How does an antibody grip a surface that mixes aromatic rings, exposed backbone and charges of both signs? Rings favor burial, while polar groups need partners to replace the water they lose. That is the problem posed by our site, on an IBR domain-containing protein from Dikarya.

Here is the target: MSAASVEVNDGVFCAEHLREVCDDCNADFREENDSFYGFDTAERDPIICPPTSLNGDGAYECKKHHNWTCIQCFSWKKQIVKARRAAKETGT

And here is our starting antibody Fv: VH: QVQLQQSGAEVKKPGESLKISCEASGYDFDDYQIGWVRQMPGKGLEWMGIIDAYADYIRYSPPFQGQVTITADRSITTAYLEWSSLKASDTAMYYCARLFFYRGNFVFDPWGQGTLVTVSS VL: DIQMTQSPDSLAVSLGERATINCESSQTLFSELRQSNLLAWYQQKPGQPPKLLISWASTRASGVPDRFSGSGSGTSFTLTISSLQAEDVAVYYCQQTLKIPFTFGQGTRLEIK

Co-folded model of the target and the binder:
């Protein structure tokens, strides 16, 4: 069963709350987001979607820079790698 | 232009060690993974494993786990495939290839030119 | 692991005729989240490295002639060359990229009859 999801610059989040793992939506998109960058699944903390707004073309822009491809606000691979490293360290 | 340049052909004896290289250029090495593929003489392609050098993420296909070591050096944008003790059955062509992402689609593009490894007594 | 089986192992086709190569996976390659099949086709000409032909089962890579087409879904996929040219002599491989290990089919050798 797929919870409703949206893409914010290729990151996948619940549609209602923009969370990668959302208890309210019973959703967990960590596998999808890891696999987008060629990683297998990890028990990592969720990545964080910054404040966004939906533009006239249906793309999510960061609120800080009004940019739907913002490298600074939408650095999902960086967040994923950091969270995966953190999970690995606590598991040792 | 995106390129993968592999090290030259090798002729080795059983029991010797070997490390072959795959130097990437024309793209941000930290953005994509490098995979290694074996092709034994007259045979098909076998996926050996993959490395994400930025993430220190390495995965092997089961037949190759413990048989080879995949590493990388981000400072010179180079991936490596290494054997501690070669066997005659390691005689093959070895390719590296970049795992290219496009909206969740994974494909190997481009490929290196290949490194022929011959192991014989 | 996902097993990939191609058929036939080899075929010979006359110039200008249609060539058909099949690939079957042991599991569905359809990703529900991406609404697409994670299946690629590669061409390997004699003495050369493999070259990407098709991604997502049916999308031609840049520079690939339109005589090459891919089709299929789920577990059954087909590569078709609509009018065989001399330069199409090669071994063709399917590969799944849904799950590590990213397994290849055993290859199909295409020759001119």
């Amino acid at each position: 069963m797929s919870a409703a999801s949206v893409e914010v610059n290729d990151g996948v989040f619940c549609a209602e709350h923009l969370r990668e793992v959302c208890d309210d939506c019973n959703a967990d998109f960590r596998e999808e987001n890891d696999s987008f960058y060629g990683f297998d699944t990890a028990e990592r903390d969720p990545i964080i979607c910054p404040p966004t707004s939906l533009n006239g073309d249906g793309a999510y822009e960061c609120k800080k820079h009004h940019n739907w491809t913002c490298i600074q606000c939408f650095s999902w691979k960086k967040q994923i790698v950091k969270a995966r490293r953190a999970a690995k360290e606590t598991g040792t | 232009q995106v390129q993968l340049q592999q090290s030259g052909a090798e002729v080795k004896k059983p029991g010797e060690s070997l490390k072959i290289s795959c130097e990437a250029s024309g793209y941000d090495f930290d953005d994509y993974q490098i995979g290694w593929v074996r092709q034994m003489p007259g045979k098909g392609l076998e996926w050996m494993g993959i490395i994400d050098a930025y993430a220190d993420y390495i995965r092997y296909s089961p037949p190759f786990q413990g048989q080879v070591t995949i590493t990388a050096d981000r400072s010179i944008t180079t991936a490596y495939l290494e054997w501690s003790s070669l066997k005659a059955s390691d005689t093959a062509m070895y390719y590296c290839a970049r795992l290219f992402f496009y909206r969740g689609n994974f494909v190997f593009d481009p490929w290196g030119q290949g490194t022929l490894v011959t192991v014989s007594s | 692991d996902i097993q990939m089986t191609q058929s036939p192992d080899s075929l010979a086709v006359s110039l200008g005729e249609r060539a058909t190569i099949n690939c079957e996976s042991s599991q569905t390659l359809f990703s529900e989240l991406r609404q697409s099949n994670l299946l690629a086709w590669y061409q390997q000409k004699p003495g050369q490295p493999p070259k990407l032909l098709i991604s997502w089962a049916s999308t031609r890579a840049s520079g690939v002639p339109d005589r090459f087409s891919g089709s299929g879904s789920g577990t059954s996929f087909t590569l078709t060359i609509s009018s065989l040219q001399a330069e199409d002599v090669a071994v063709y491989y399917c590969q799944q990229t849904l799950k590590i290990p990213f397994t290849f089919g055993q290859g199909t050798r295409l020759e001119i009859k």

Numbering runs sequentially along each chain, with no antibody scheme applied. Every structure and binding outcome here is predicted, not measured. We compare each mutant with the current lead, initially the starting Fv.

## Heavy-chain Q33V

We begin in CDR-H1 with Q33V, which is predicted to impair binding. Glutamine hydrogen-bonds to the backbone of target Y37 and G38, something valine's side chain cannot do. That loss is a plausible cause, though the mutant cannot be placed with confidence.

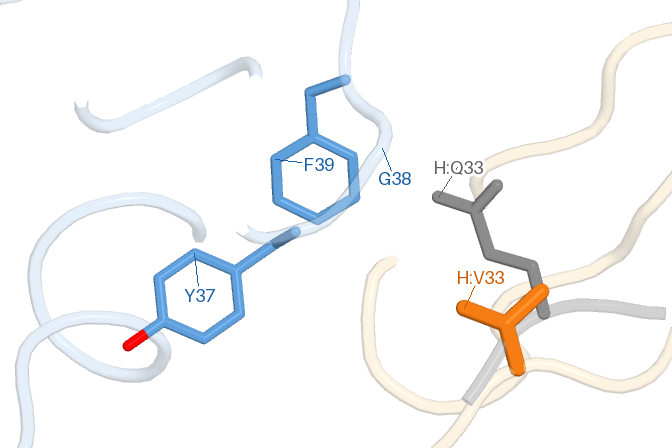
Heavy-chain Q33V near target Y37, G38 and F39, with the old side chain gray, the new one orange and target residues blue. These views use one predicted model apiece and draw its polar contacts as dashes; the text follows the consensus of the predictions, so the two can differ.

## Heavy-chain Y57G and light-chain L33M

This pair is predicted to bind far worse. In CDR-H2, the tyrosine lies against target F39 and D40 and hydrogen-bonds to the backbone of G38 and D40. In CDR-L1, the leucine touches target E32. Losing a whole ring is the likelier problem, but the pose is uncertain and two things change at once.

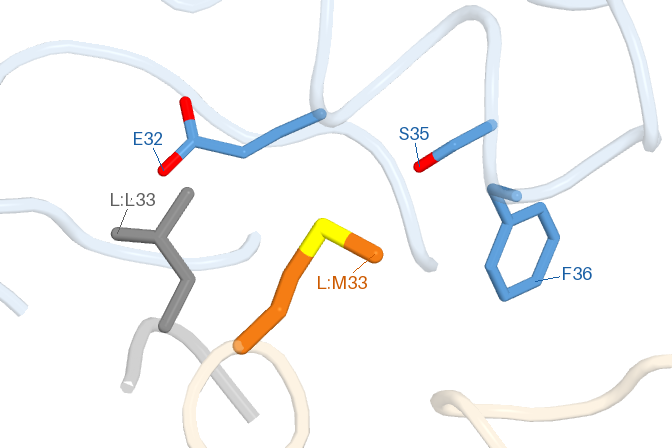
Light-chain L33M beside target E32, S35 and F36.

## Heavy-chain Y57H

With Y57H alone, the modelled interface deteriorates. Histidine keeps a ring, but a smaller, more polar one, which may cover target F39 less well. We have no reliable pose to check that against.

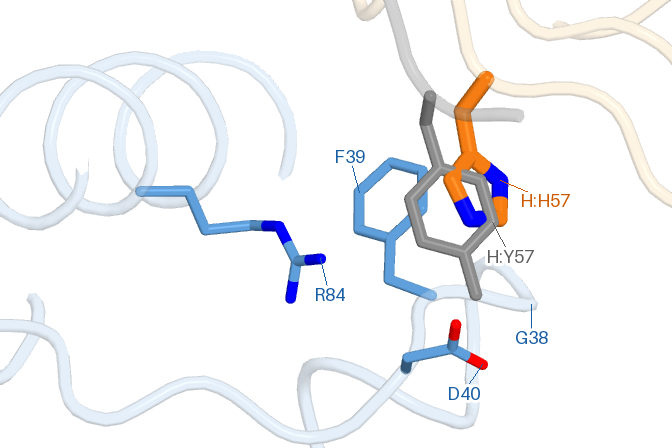
Heavy-chain Y57H with target G38, F39, D40 and R84.

## Heavy-chain F101Y/Y102T

Moving to CDR-H3, F101Y/Y102T is predicted to strengthen binding greatly. Where phenylalanine touches only target Y37, tyrosine also reaches F36 and hydrogen-bonds to K77, as its added hydroxyl allows. Position 102 goes from no lasting contact to grazing target F36, and heavy-chain R103 now meets target E7, D10 and F36. We cannot divide the credit, and both mutations enter the current lead.

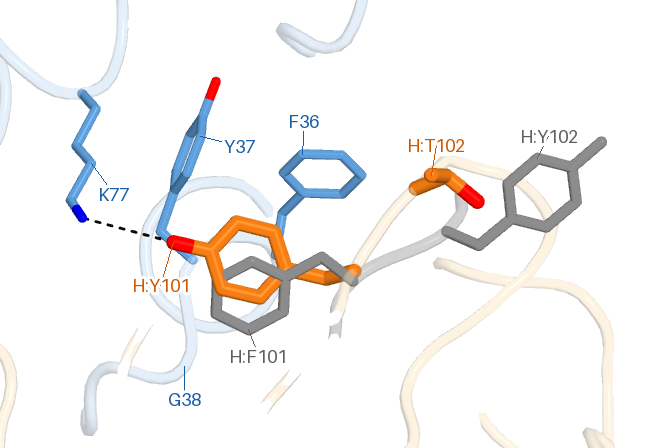
Heavy-chain F101Y/Y102T with target F36, Y37, G38 and K77.

## Heavy-chain A55D/D56Y and light-chain R34M

These three mutations are predicted to weaken binding sharply. In CDR-H2, A55 nestles against target F39 and V81, while D56 only brushes target R85. In CDR-L1, R34 touches target F36 and hydrogen-bonds to the S35 backbone. A carboxylate in alanine's greasy niche could be costly, as could losing the arginine, but no dependable pose emerges.

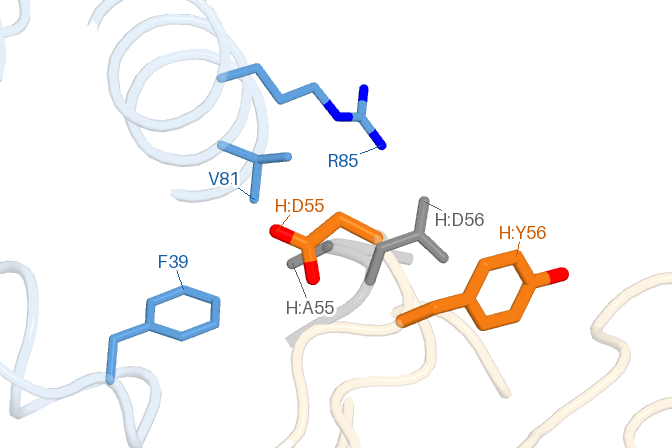
Heavy-chain A55D/D56Y, laid onto the earlier design's pose, near target F39, V81 and R85.

## Light-chain S31K

S31K, in CDR-L1, is predicted to improve binding. Serine makes no persistent contact, whereas lysine forms a salt bridge with target E32 and a hydrogen bond to S35. Length and positive charge seem to suit this acidic edge. Light-chain R34 also pairs with target E7, although heavy-chain R103 loses its recent contacts. We carry the lysine forward.

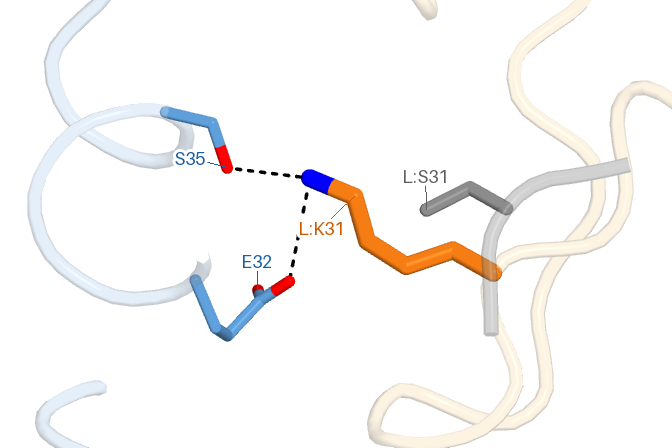
Light-chain S31K beside target E32 and S35.

## Heavy-chain Y57W/F106H and light-chain L33I

With this trio, the modelled interface improves. Tryptophan gives up tyrosine's hydrogen bond to the target D40 backbone and lies across G38 and F39. Histidine, in CDR-H3, keeps contact with target F36 and adds a hydrogen bond to its backbone. Isoleucine adds target V12 to leucine's contacts with F29 and E32. Elsewhere, heavy-chain D28 and D31 gain salt bridges to target K78. All three mutations join the current lead, sharing the credit.

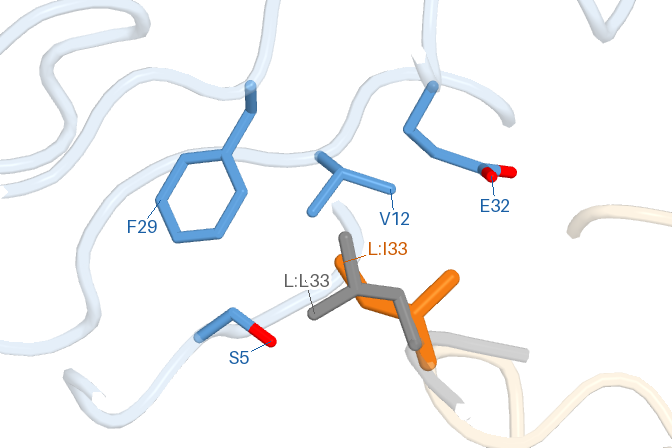
Light-chain L33I among target S5, V12, F29 and E32.

## Heavy-chain Y101P

The Y101P mutant is predicted to bind worse. Tyrosine rests against target F36 and Y37, while proline makes no stable contact. Heavy-chain F100 steps in, but heavy-chain T102 and R103 lose hydrogen bonds to the target's N9–D10 loop. Proline probably both removes a useful ring and reshapes CDR-H3.

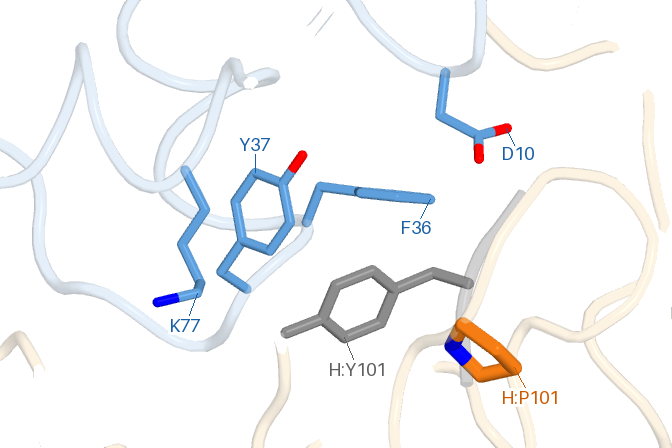
Heavy-chain Y101P with target D10, F36, Y37 and K77.

## Heavy-chain D52L/T102D

Under D52L/T102D, the modelled interface deteriorates badly. In CDR-H2, leucine trades aspartate's salt bridge with target K77 for contact with F39. At 102, threonine's hydrogen bonds to target N9 and D10 disappear, and the new aspartate finds no regular partner, perhaps repelled by target D10. Either change could be responsible.

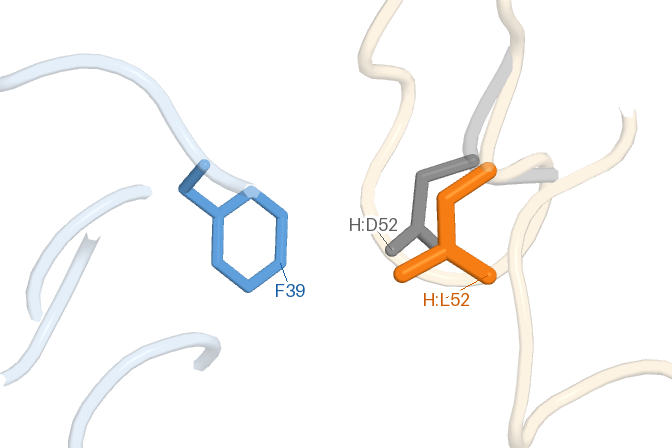
Heavy-chain D52L near target F39, with the old binder laid onto the new pose.

## Heavy-chain D52Y

On its own, D52Y is predicted to weaken binding. Tyrosine touches target F39 and hydrogen-bonds to K77, but the salt bridge is gone. The pose shifts, and heavy-chain D28 loses its pairing with target K78. A compact negative group apparently suits this basic helix better than a bulky neutral one.

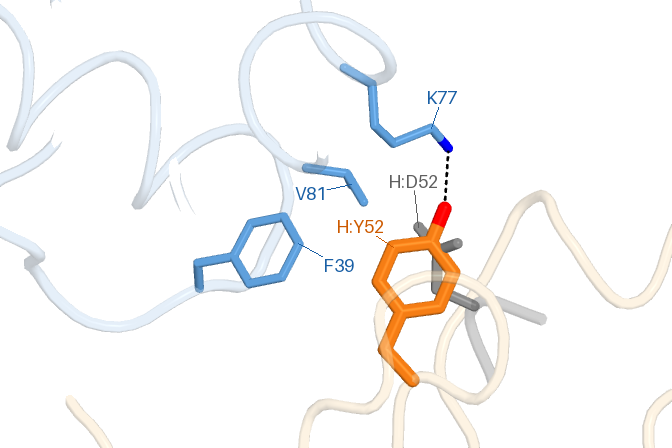
Heavy-chain D52Y with target F39, K77 and V81.

## Heavy-chain Y54F/W57Y/Y101P

This combination is predicted to impair binding severely. At 54, in CDR-H2, phenylalanine preserves tyrosine's contacts with target K78, V81 and R85. Y57 regains hydrogen bonds to the target backbone, but proline scarcely reaches target F36 and Y37, and the salt bridges to target K78 vanish. Proline is already suspect, though it need not explain everything.

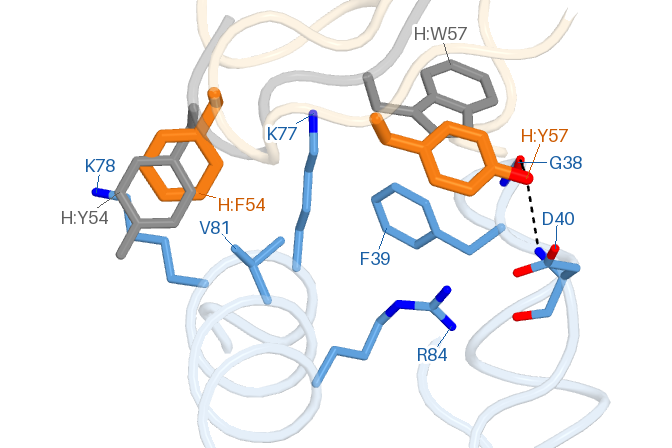
Heavy-chain Y54F/W57Y near target G38, F39, D40, K78 and V81.

## Heavy-chain D30I

D30I, in CDR-H1, leaves predicted binding essentially unchanged. The hydrogen bond to target K77 comes from the binder's backbone, so it survives the swap, which may explain the tolerance. Isoleucine adds contact with target K78, while heavy-chain T102 loses its bond to target N9. The current lead keeps aspartate.

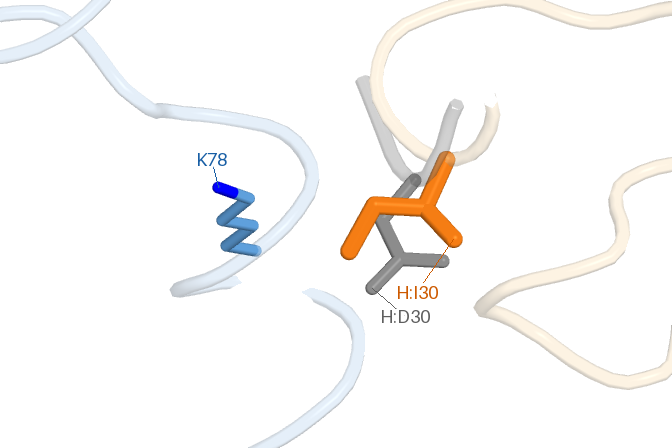
Heavy-chain D30I beside target K78.

## Heavy-chain W57Y

The single reversion W57Y is predicted to bind much worse. Tyrosine still touches target G38 and F39 and even adds hydrogen bonds to the target backbone, while heavy-chain D56 loses a salt bridge to target R85. Those contacts hardly explain so large a drop. In this background tryptophan is preferred, perhaps for its broader face.

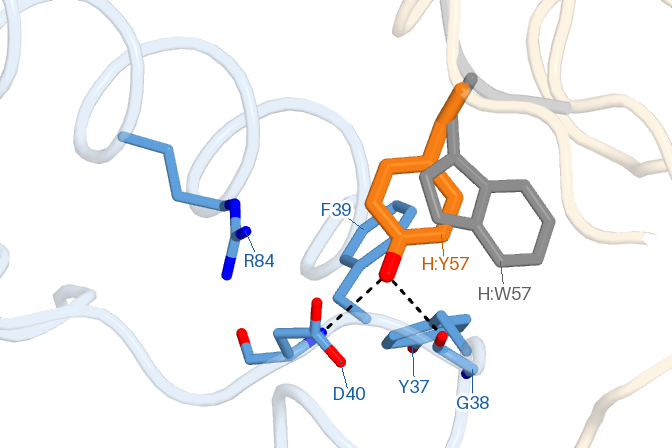
Heavy-chain W57Y with target Y37, G38, F39, D40 and R84.

## Heavy-chain R103N/H106M and light-chain R34L

Together, these are predicted to impair binding. In CDR-H3, asparagine retains arginine's contacts with target D10 and W68 but loses N9 and T69, and methionine drops histidine's hydrogen bond to the target F36 backbone. In CDR-L1, leucine forfeits salt bridges to target E7 and E32 and a hydrogen bond to D10. Much of the packing survives, which suggests the polar contacts collectively matter.

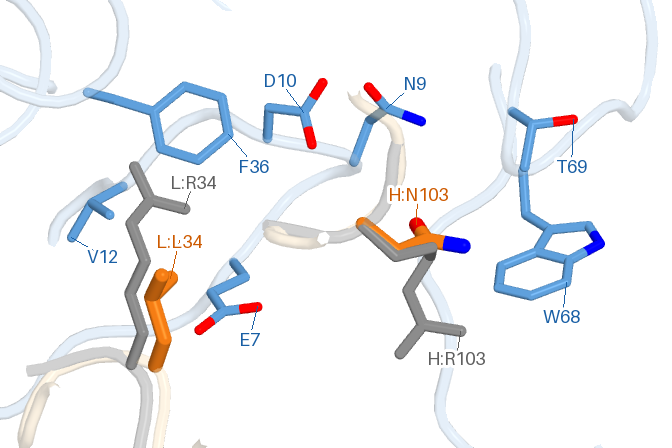
Heavy-chain R103N and light-chain R34L near target E7, N9, D10, F36, W68 and T69.

## Heavy-chain Y32F/T102S and light-chain I100F

Here the modelled interface holds about level. The phenylalanines firm up glancing contacts, in CDR-H1 with target I71, and in CDR-L3 with target G38 and now Y37. Serine keeps the backbone bond to target D10 but loses the bond to N9, and heavy-chain R59 loses its salt bridge to target D40. Gains and losses may cancel, and the current lead stands.

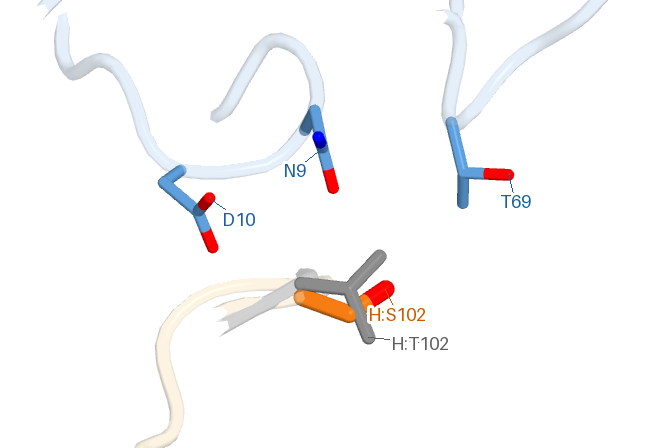
Heavy-chain T102S beside target N9, D10 and T69.

## Heavy-chain Y54R

Y54R is predicted to weaken binding. Arginine keeps contact with target V81 and the backbone bond to R85, but no longer lies against K78, whose salt bridges to heavy-chain D28 and D31 also go. Another positive charge is probably unwelcome beside this basic helix.

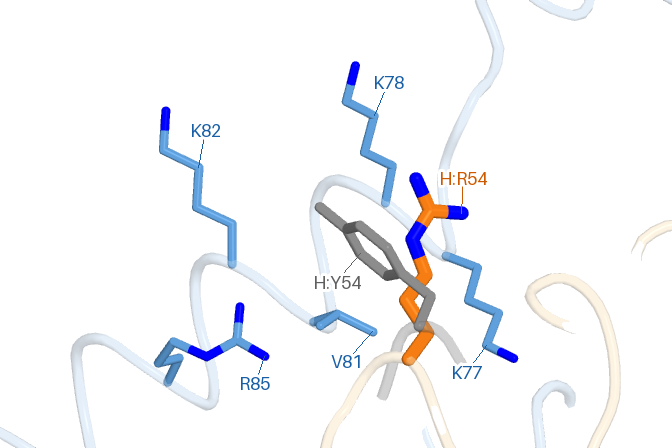
Heavy-chain Y54R with target K77, K78, V81, K82 and R85.

## Heavy-chain Y32F/Q33E/T102A

The modelled interface deteriorates markedly with Y32F/Q33E/T102A. Y32 only skims target I71 and K77. Glutamate, unlike glutamine, cannot donate a side-chain hydrogen bond to the target Y37 backbone, and alanine lacks a hydroxyl for target N9. With the pose unresolved, these remain candidate explanations.

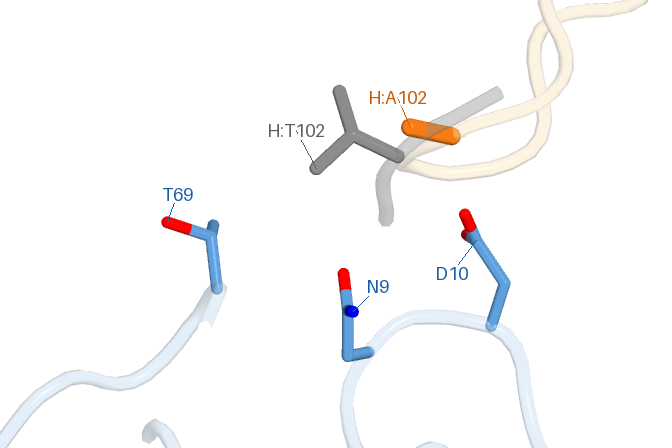
Heavy-chain T102A near target N9, D10 and T69.

## Heavy-chain D31H/D52R

D31H/D52R is predicted to bind far worse. In CDR-H1, D31 touches target I71 and pairs with K78, while D52 pairs with target K77. Both negative charges go, and one becomes positive. Repulsion is a reasonable inference, though the model cannot settle on a pose.

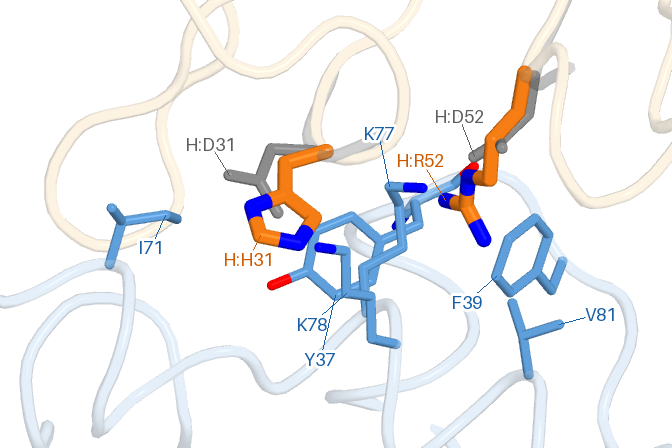
Heavy-chain D31H/D52R, laid onto the earlier design's pose, near target I71, K77 and K78.

## What this target wants

Our best design carries heavy-chain Y57W/F101Y/Y102T/F106H and light-chain S31K/L33I. It is predicted to bind far better than the starting Fv, with a confidently modelled interface.

Its sequence is: VH: QVQLQQSGAEVKKPGESLKISCEASGYDFDDYQIGWVRQMPGKGLEWMGIIDAYADWIRYSPPFQGQVTITADRSITTAYLEWSSLKASDTAMYYCARLFYTRGNHVFDPWGQGTLVTVSS VL: DIQMTQSPDSLAVSLGERATINCESSQTLFKEIRQSNLLAWYQQKPGQPPKLLISWASTRASGVPDRFSGSGSGTSFTLTISSLQAEDVAVYYCQQTLKIPFTFGQGTRLEIK

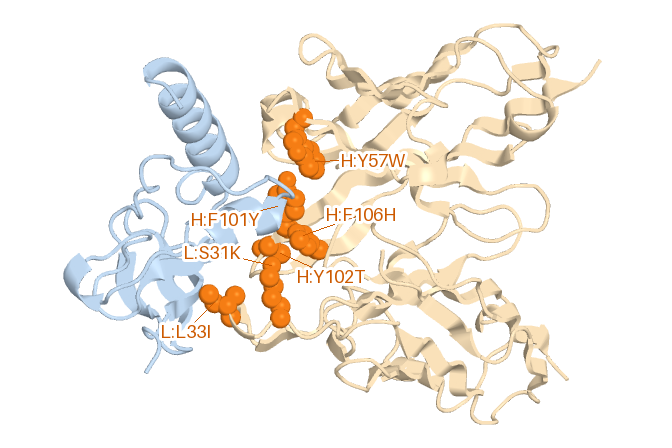
The final complex, with the target pale blue, the binder pale orange and side chains that differ from the start as orange spheres.

The predictions favor aromatic cover for the target's F36–F39 stretch, with tryptophan at heavy-chain 57 and tyrosine at 101. Heavy-chain Q33 and H106 supply hydrogen bonds to the backbone there, while heavy-chain T102 and R103 hold the target's N9–D10 loop.

On either side, they favor complementary charge. Heavy-chain aspartates at 28, 31, 52 and 56 face target K77, K78 and R85, with a neutral ring at heavy-chain 54 and a small alanine at 55 against target V81. Light-chain K31 and R34 face target E32 and E7, and light-chain I33 meets target V12 and F29. Several of these preferences rest on combined mutations or contacts alone.

Heavy-chain 30 appears tolerant. Elsewhere on the heavy chain, the predictions argue against a smaller side chain at 57, proline at 101, losing the hydrogen-bond donor at 33 or the acid at 52, and placing positive charge against the target's basic helix.